The target is holo-[acyl-carrier-protein] synthase from Petrotoga mobilis.

Target sequence: MIRGIGVDIVKVDRINEKNVQKILSQKEKEIYDTFKGQKRKKEYAAGRFAVKESLIKCFKRFIPYSQITVLNKQSGEPYLDEESVKYLFEKFGGNGTIHISIAHEREFAVATAVVIDED

Starting nanobody, numbered sequentially along the chain: EVQLVESGGRLVRTGGSLRLSCAASGDISRIYAVGWFRQAPGKEREVVAEIRWSGGRTWHADFVKGRFTISRDNAKNTVYLQMNSLKPEDTAVYYCAATPDLGGLGDYDHWGQGTQVTVSS

Co-folded model of the target and the binder:
């Protein structure tokens, strides 16, 4: 059963050195710091922010951004790490899966999230 | 600068309803999100709800459990807090605040003066 669906779009240029520190988890900051160039860094952080906003739309409850880590599979596909999924279901109840997707186009990052409760 | 003026706080009975208003003026193009906060005597200020200025994304604190709803009137640049099923523990000064930052991270930098809500037994 679908608990929620969220989508969010954010302008990449809204990311700056101050707010990125509040958006990213520690693991995400480590990855962020490996990128060359501000464009790549901003795109990365914008995508993560859009995921986290999409999750808030799914749960309709505040989610501390730094508690959520979005990683990439070898294929490039984004996913929430296991600890983030556990955190969300412990905080908001229930059991199930969370599916996310991220797309980038020049000025924007777009993300979706779907939260599926286990029957 | 952004200026915020709250209104609508008053005495109501337990179980009653009340709508608070937060009128925004000044350089409102810099607002990313607006929140409602409350502070009871001797307690720390706590967030009640937040609404993203553009796009209308909202969230509410767990302790209101569907009793309160944050909303916005785009034409009037006004954010509302509809408060239903009021309880004595909701008695507090309610503040609205604005942030130019990317949402509910606690860095609200413009605050209204506050409006008192009192819920009698």
């Amino acid at each position: 059963m679908i608990r929620g669906i969220g989508v969010d779009i954010v302008k990449v240029d809204r990311i700056n050195e101050k707010n990125v520190q509040k958006i990213l988890s520690q693991k995400e900051k480590e990855i962020y710091d490996t990128f060359k160039g501000q464009k790549r860094k901003k795109e990365y952080a914008a995508g993560r922010f859009a995921v986290k906003e999409s999750l808030i739309k799914c749960f309709k409850r505040f989610i501390p951004y730094s508690q959520i880590t979005v990683l990439n599979k070898q294929s490039g596909e984004p996913y929430l790490d296991e600890e983030s999924v556990k955190y969300l279901f412990e905080k908001f109840g229930g059991n199930g899966t969370i599916h996310i997707s991220i797309a980038h186009e020049r000025e924007f990052a777009v993300a979706t999230a779907v939260v599926i409760d286990e029957d | 600068e952004v200026q915020l003026v709250e209104s609508g706080g008053r005495l109501v009975r337990t179980g009653g309803s009340l709508r608070l208003s937060c009128a925004a003026s000044g350089d409102i193009s810099r607002i990313y999100a607006v929140g409602w906060f409350r502070q009871a005597p001797g307690k720390e200020r706590e967030v009640v709800a937040e609404i993203r200025w553009s796009g209308g994304r909202t969230w509410h604190a767990d302790f209101v459990k569907g009793r309160f709803t944050i909303s916005r009137d785009n034409a009037k640049n006004t954010v509302y807090l509809q408060m239903n099923s009021l309880k004595p523990e909701d008695t507090a000064v309610y503040y609205c605040a604005a942030t130019p930052d990317l949402g509910g991270l606690g860095d609200y930098d413009h605050w209204g003066q506050g409006t008192q809500v009192t819920v009698s037994s």

Nothing here rests on measurement: every structure and every effect on binding is a computed prediction.

## Step 1: Thr99 to Ser

Swapping Thr99 to Ser in the binder's CDR3 loosens the predicted grip. Neither version can be placed reliably on the target, so no contact explains the loss. The starting design remains our template.

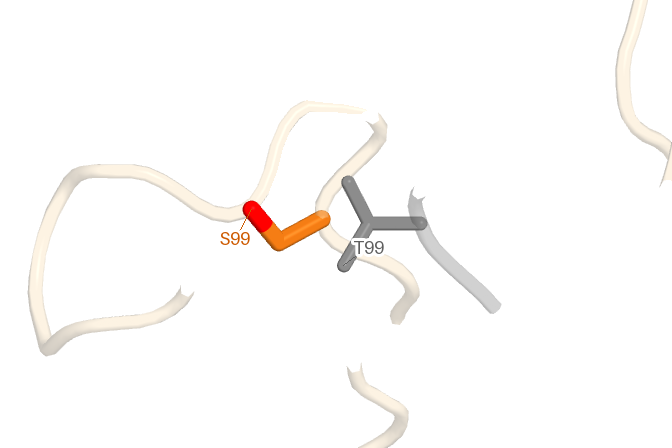
Thr99 to Ser, old side chain gray and new orange, with no target residue (blue in other close-ups) near enough to draw. Only one of the repeated predictions is pictured each time, with dashes for its possible hydrogen bonds; the description keeps to bonds found in a majority of the models.

## Step 2: Trp59 to Arg

For this binder, Trp59 to Arg in CDR2 is predicted to help binding greatly. A well-defined pose appears, with Arg59 lying against the target's Ile56, Arg61 and Phe62. A long, flexible side chain may fit this meeting of helix and loop better than a rigid indole. This becomes the template.

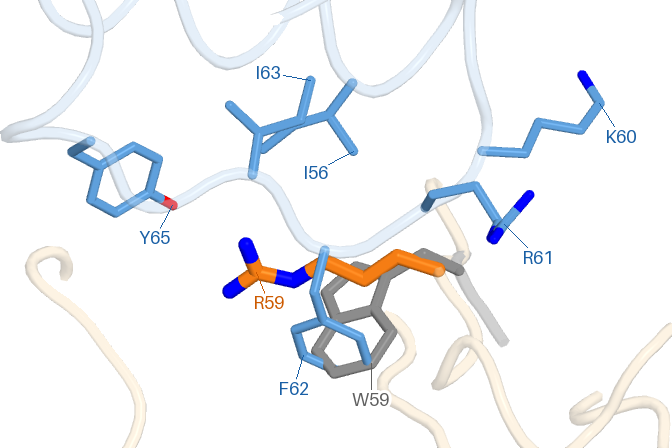
Trp59 to Arg beside target Ile56, Arg61 and Phe62.

## Step 3: Arg59 to Trp, Pro100 to Thr

With Arg59 to Trp and Pro100 to Thr, the binder is expected to hold the target far less firmly. Pro100 only grazes target Arg14 in the template, so undoing the previous swap is probably enough to explain why the pose becomes uncertain.

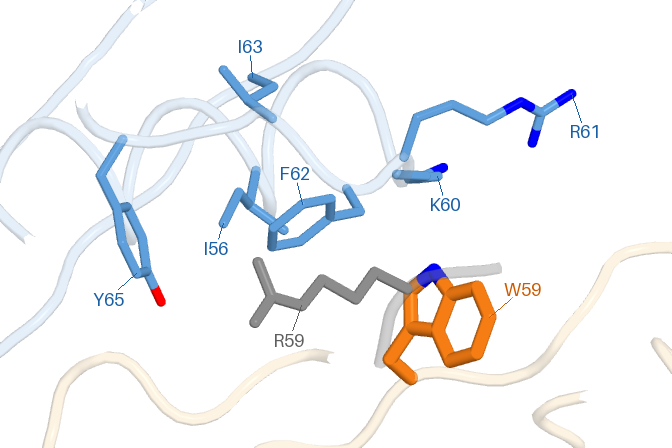
Arg59 to Trp beside target Ile56, Arg61 and Phe62.

## Step 4: Arg52 to Asn

Next to the template, the Arg52 to Asn variant is predicted to bind about equally well. In CDR2, Arg52 forms salt bridges with target Asp8 and Glu53 but sits near the positive Lys57; Asn makes no lasting contact. Lost attraction and relieved repulsion may cancel, though contacts elsewhere change too. Arg52 stays.

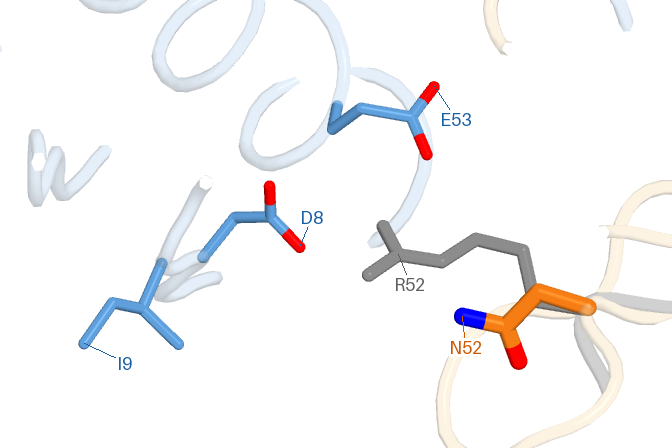
Arg52 to Asn near target Asp8 and Glu53.

## Step 5: Leu105 to Met

The modelled grip of the Leu105 to Met variant is essentially unchanged. Either hydrophobic side chain rests on target Phe62 from this CDR3 position, and the template keeps Leu.

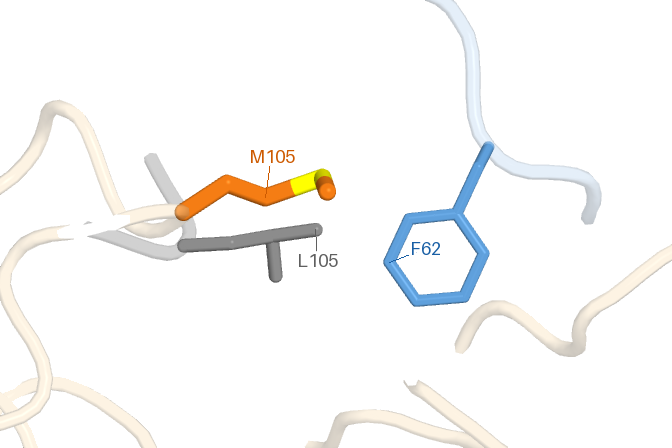
Leu105 to Met beside target Phe62.

## Step 6: Tyr32 to His, Arg59 to Trp

Together, Tyr32 to His and Arg59 to Trp severely hinder predicted binding. Tyr32, in CDR1, lies against target Arg14 and Phe49 in the template, while the variant has no dependable pose. Trp59 is again the likely cause, leaving the effect of His32 unknown.

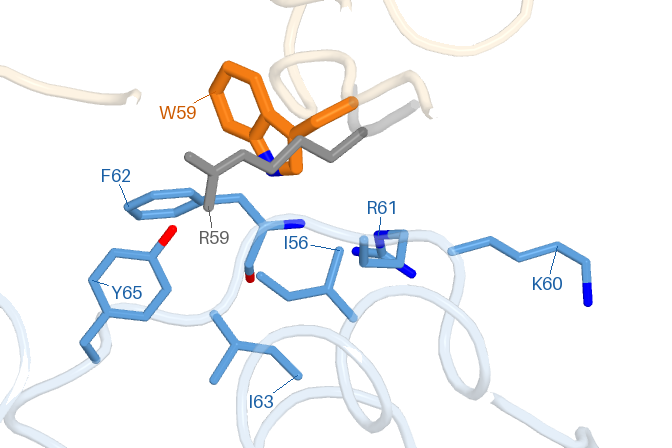
Arg59 to Trp near target Ile56, Arg61 and Phe62.

## Step 7: Arg57 to Phe, Leu105 to Met

With Arg57 to Phe and Leu105 to Met, the binder is computed to hold on less firmly. Arg57, in CDR2, pairs with target Glu53 and leans on Ile56 and Lys57; the variant's placement is uncertain. Since Met105 alone is neutral, I suspect the missing salt bridge.

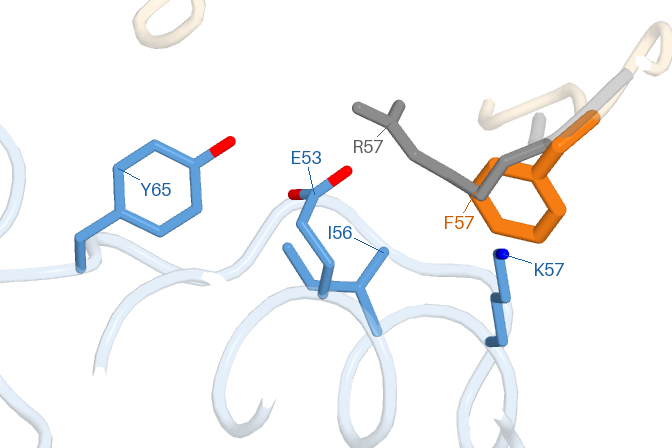
Arg57 to Phe beside target Glu53, Ile56 and Lys57.

## Step 8: Arg57 to Phe, Gly104 to Pro

Compared with the template, the variant carrying Arg57 to Phe and Gly104 to Pro is predicted to bind better. The pose moves. Phe57 gives up the Glu53 salt bridge but lies along target Ile56, Lys57 and Lys60. Where Gly104 only brushes target Tyr65, Pro104 nestles against Lys22, Ile23, Phe49 and Tyr65, and binder Asp101 gains a salt bridge to target Arg14.

Proline may fill this largely hydrophobic patch and stiffen CDR3, but it is never tried alone, so the credit belongs to the pair. Both enter the template.

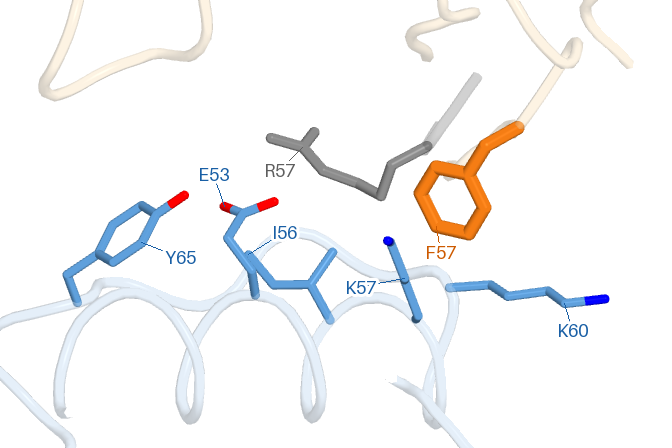
Arg57 to Phe among target Glu53, Ile56, Lys57 and Lys60.

## Step 9: Leu102 to Tyr

The predicted grip loosens on swapping Leu102 to Tyr. Leu102, in CDR3, sits against target Phe49 and Glu53, whereas Tyr finds no consistent partner, perhaps because its ring is too large for the spot. Leu stays.

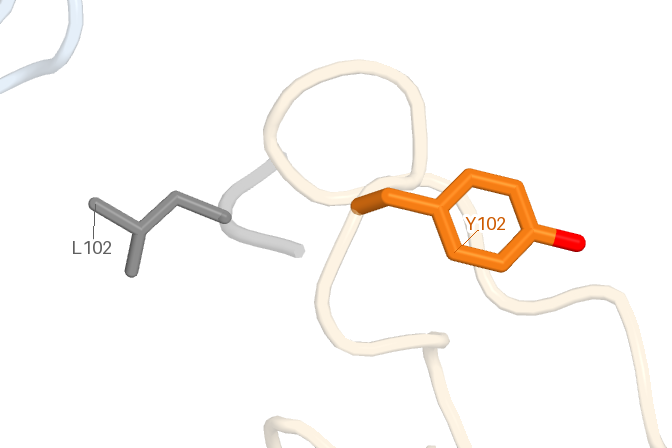
Leu102 to Tyr, with the old binder superimposed on the new pose and no target residue near enough to draw.

## Step 10: Leu105 to Met

For the current binder, Leu105 to Met helps predicted binding. Since the pose moved, Leu105 faces target Asn19 and Phe49 instead of Phe62. Met keeps both contacts and also reaches Arg14, plausibly through its longer, unbranched chain. The new surroundings would explain why a swap that is neutral in step 5 pays here. Met105 joins the template.

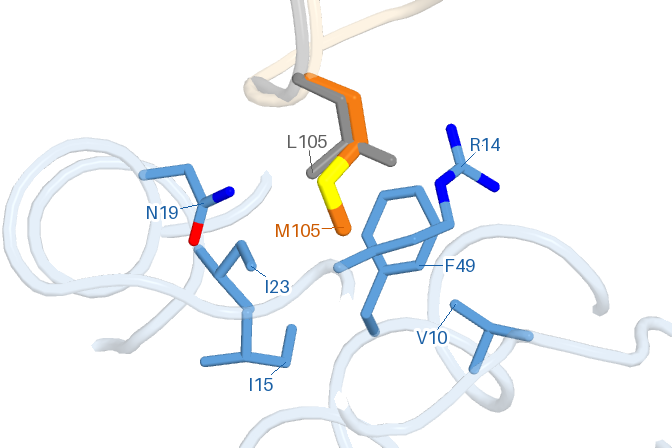
Leu105 to Met beside target Arg14, Asn19 and Phe49.

## Step 11: Glu50 to Ser, Pro104 to Asn

With Glu50 to Ser and Pro104 to Asn, the binder's expected hold is far weaker. In the template, Glu50 touches target Phe62, and Pro104 meets Ile23, Phe49 and Tyr65. The variant has no clear pose. Small polar residues may suit these surfaces poorly, but either swap could be responsible.

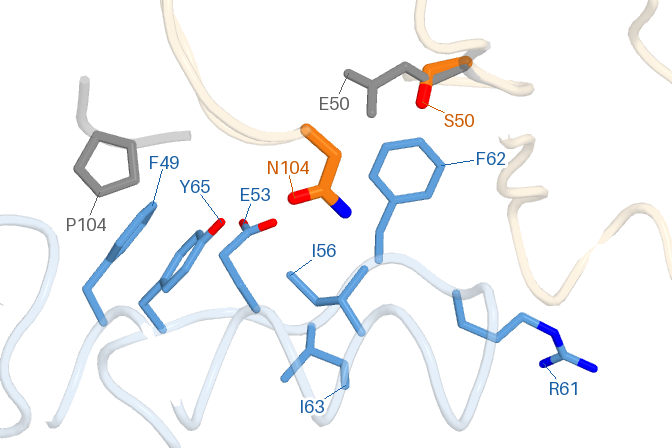
Glu50 to Ser and Pro104 to Asn, overlaid on the earlier pose near target Phe49, Phe62 and Tyr65.

## Step 12: Glu50 to Ile, Arg52 to Tyr

Next to the template, the variant with Glu50 to Ile and Arg52 to Tyr is predicted to bind far worse. Tyr cannot replace Arg52's salt bridge to target Glu53, and Ile puts a branched chain where Glu50 meets Phe62. No reliable pose remains, and the two effects cannot be separated.

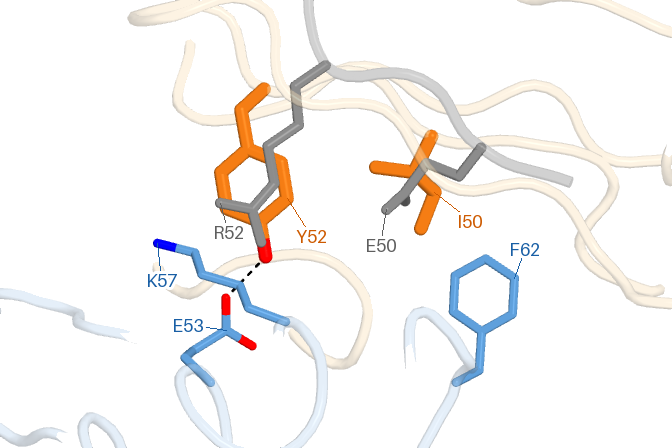
Glu50 to Ile and Arg52 to Tyr near target Glu53, Lys57 and Phe62.

## Step 13: Arg59 to Glu

The computed grip of the Arg59 to Glu variant loosens sharply. Arg59 now spans target Ile56, Lys60, Arg61 and Phe62. You might expect an acid to suit those positive neighbours, yet the pose becomes uncertain, so simple charge matching does not describe this site.

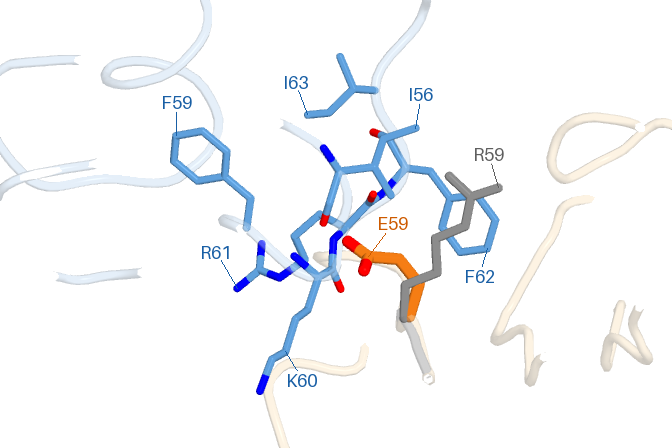
Arg59 to Glu, overlaid on the earlier pose beside target Ile56, Lys60, Arg61 and Phe62.

## Step 14: Arg59 to Leu

For this binder, Arg59 to Leu greatly hinders modelled binding. Leu touches the same target residues, but the pose shifts. Although new contacts form elsewhere, target Lys60 loses its packing with binder Phe57 and its backbone hydrogen bond with binder His60. Arginine may help keep those neighbours seated.

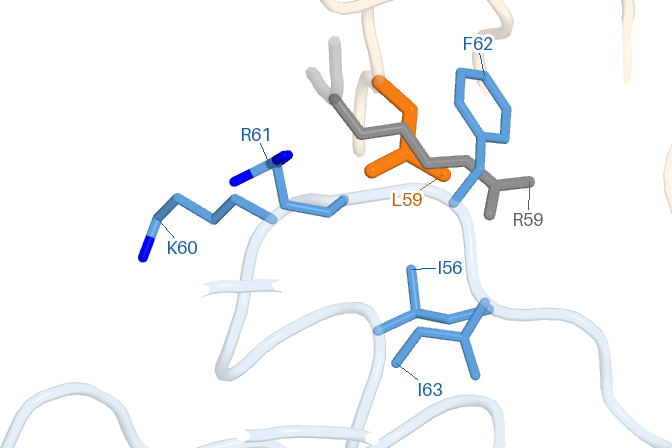
Arg59 to Leu beside target Ile56, Lys60, Arg61 and Phe62.

## Step 15: Thr58 to Trp, Arg59 to Ile

With Thr58 to Trp and Arg59 to Ile, the binder is predicted to hold far less firmly. Thr58 skims target Lys60, while Trp makes no stable contact. Ile59 keeps arginine's partners and binder His60 gains contact with target Arg61, but Phe57 again leaves Lys60. This echoes the leucine result, though Trp58 may share the blame.

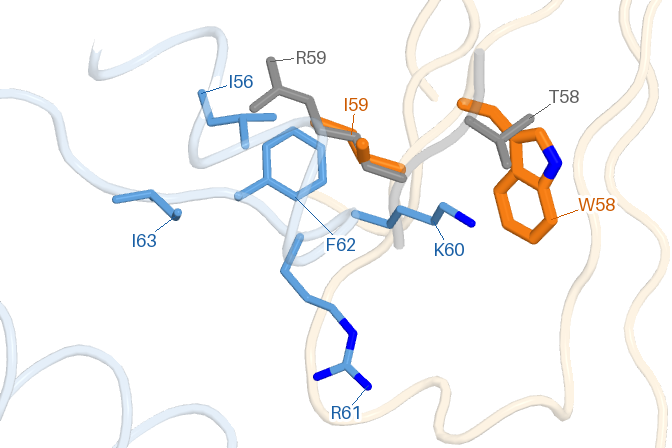
Thr58 to Trp and Arg59 to Ile near target Ile56, Lys60, Arg61 and Phe62.

## Step 16: Met105 to Pro

Against the template, the Met105 to Pro variant is expected to bind far worse. Met's contacts with target Arg14, Asn19 and Phe49 give way to an unresolved pose. Proline lacks the reach and, directly after Pro104, may overconstrain the loop. Met105 stays.

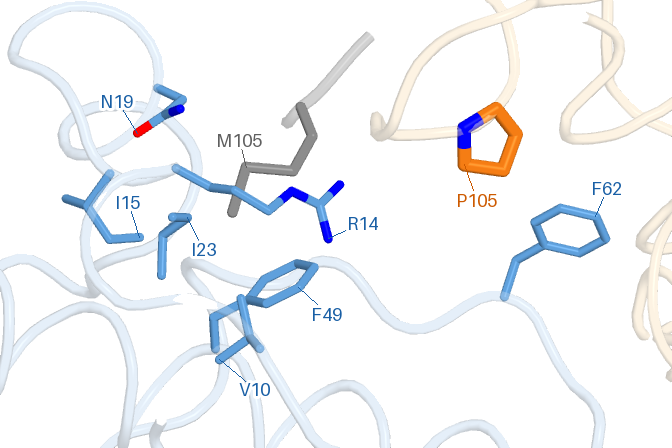
Met105 to Pro, overlaid on the earlier pose near target Arg14, Asn19 and Phe49.

## What this target wants

The best design is the template from step 10, predicted to bind far better than the start, with a confidently modelled interface. It carries Arg57 to Phe, Trp59 to Arg, Gly104 to Pro and Leu105 to Met.

Final sequence: EVQLVESGGRLVRTGGSLRLSCAASGDISRIYAVGWFRQAPGKEREVVAEIRWSGGFTRHADFVKGRFTISRDNAKNTVYLQMNSLKPEDTAVYYCAATPDLGPMGDYDHWGQGTQVTVSS

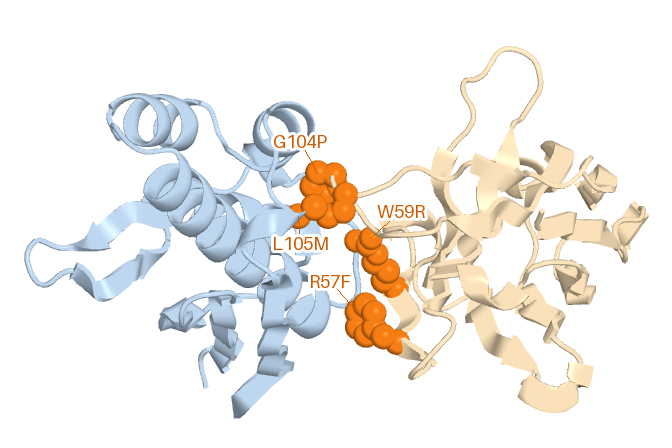
The final complex, target pale blue and binder pale orange, with side chains that differ from the start as orange spheres.

The predictions favor a binder that covers two patches. At the target's Ile56 and its loop from Lys60 to Phe62, they favor arginine at binder position 59. Its length and polar tip may both matter, since leucine meets the same residues and fares much worse. Phe57 packs alongside, though it is favored only in company with Pro104. Binder Glu50 rests on target Phe62, and Arg52 pairs with target Glu53. The framework contributes too: Val47 touches target Phe62, His60 bonds to the backbone of target Lys60, and Asp62 forms salt bridges with target Arg61 and Lys91.

Around target Phe49, the predictions favor nonpolar CDR3 side chains of modest bulk: a compact Pro104 against target Ile23 and Tyr65, a flexible Met105 reaching target Arg14 and Asn19, and Leu over Tyr at 102. Binder Asp101 supplies a negative charge for target Arg14.

They argue against Trp, Glu or Leu at 59, Pro at 105, Ser at 99, and the paired replacements tried at 58 and 59, 50 and 52, or 50 and 104. They also favor revisiting a neutral swap once the pose has moved and given it different neighbours.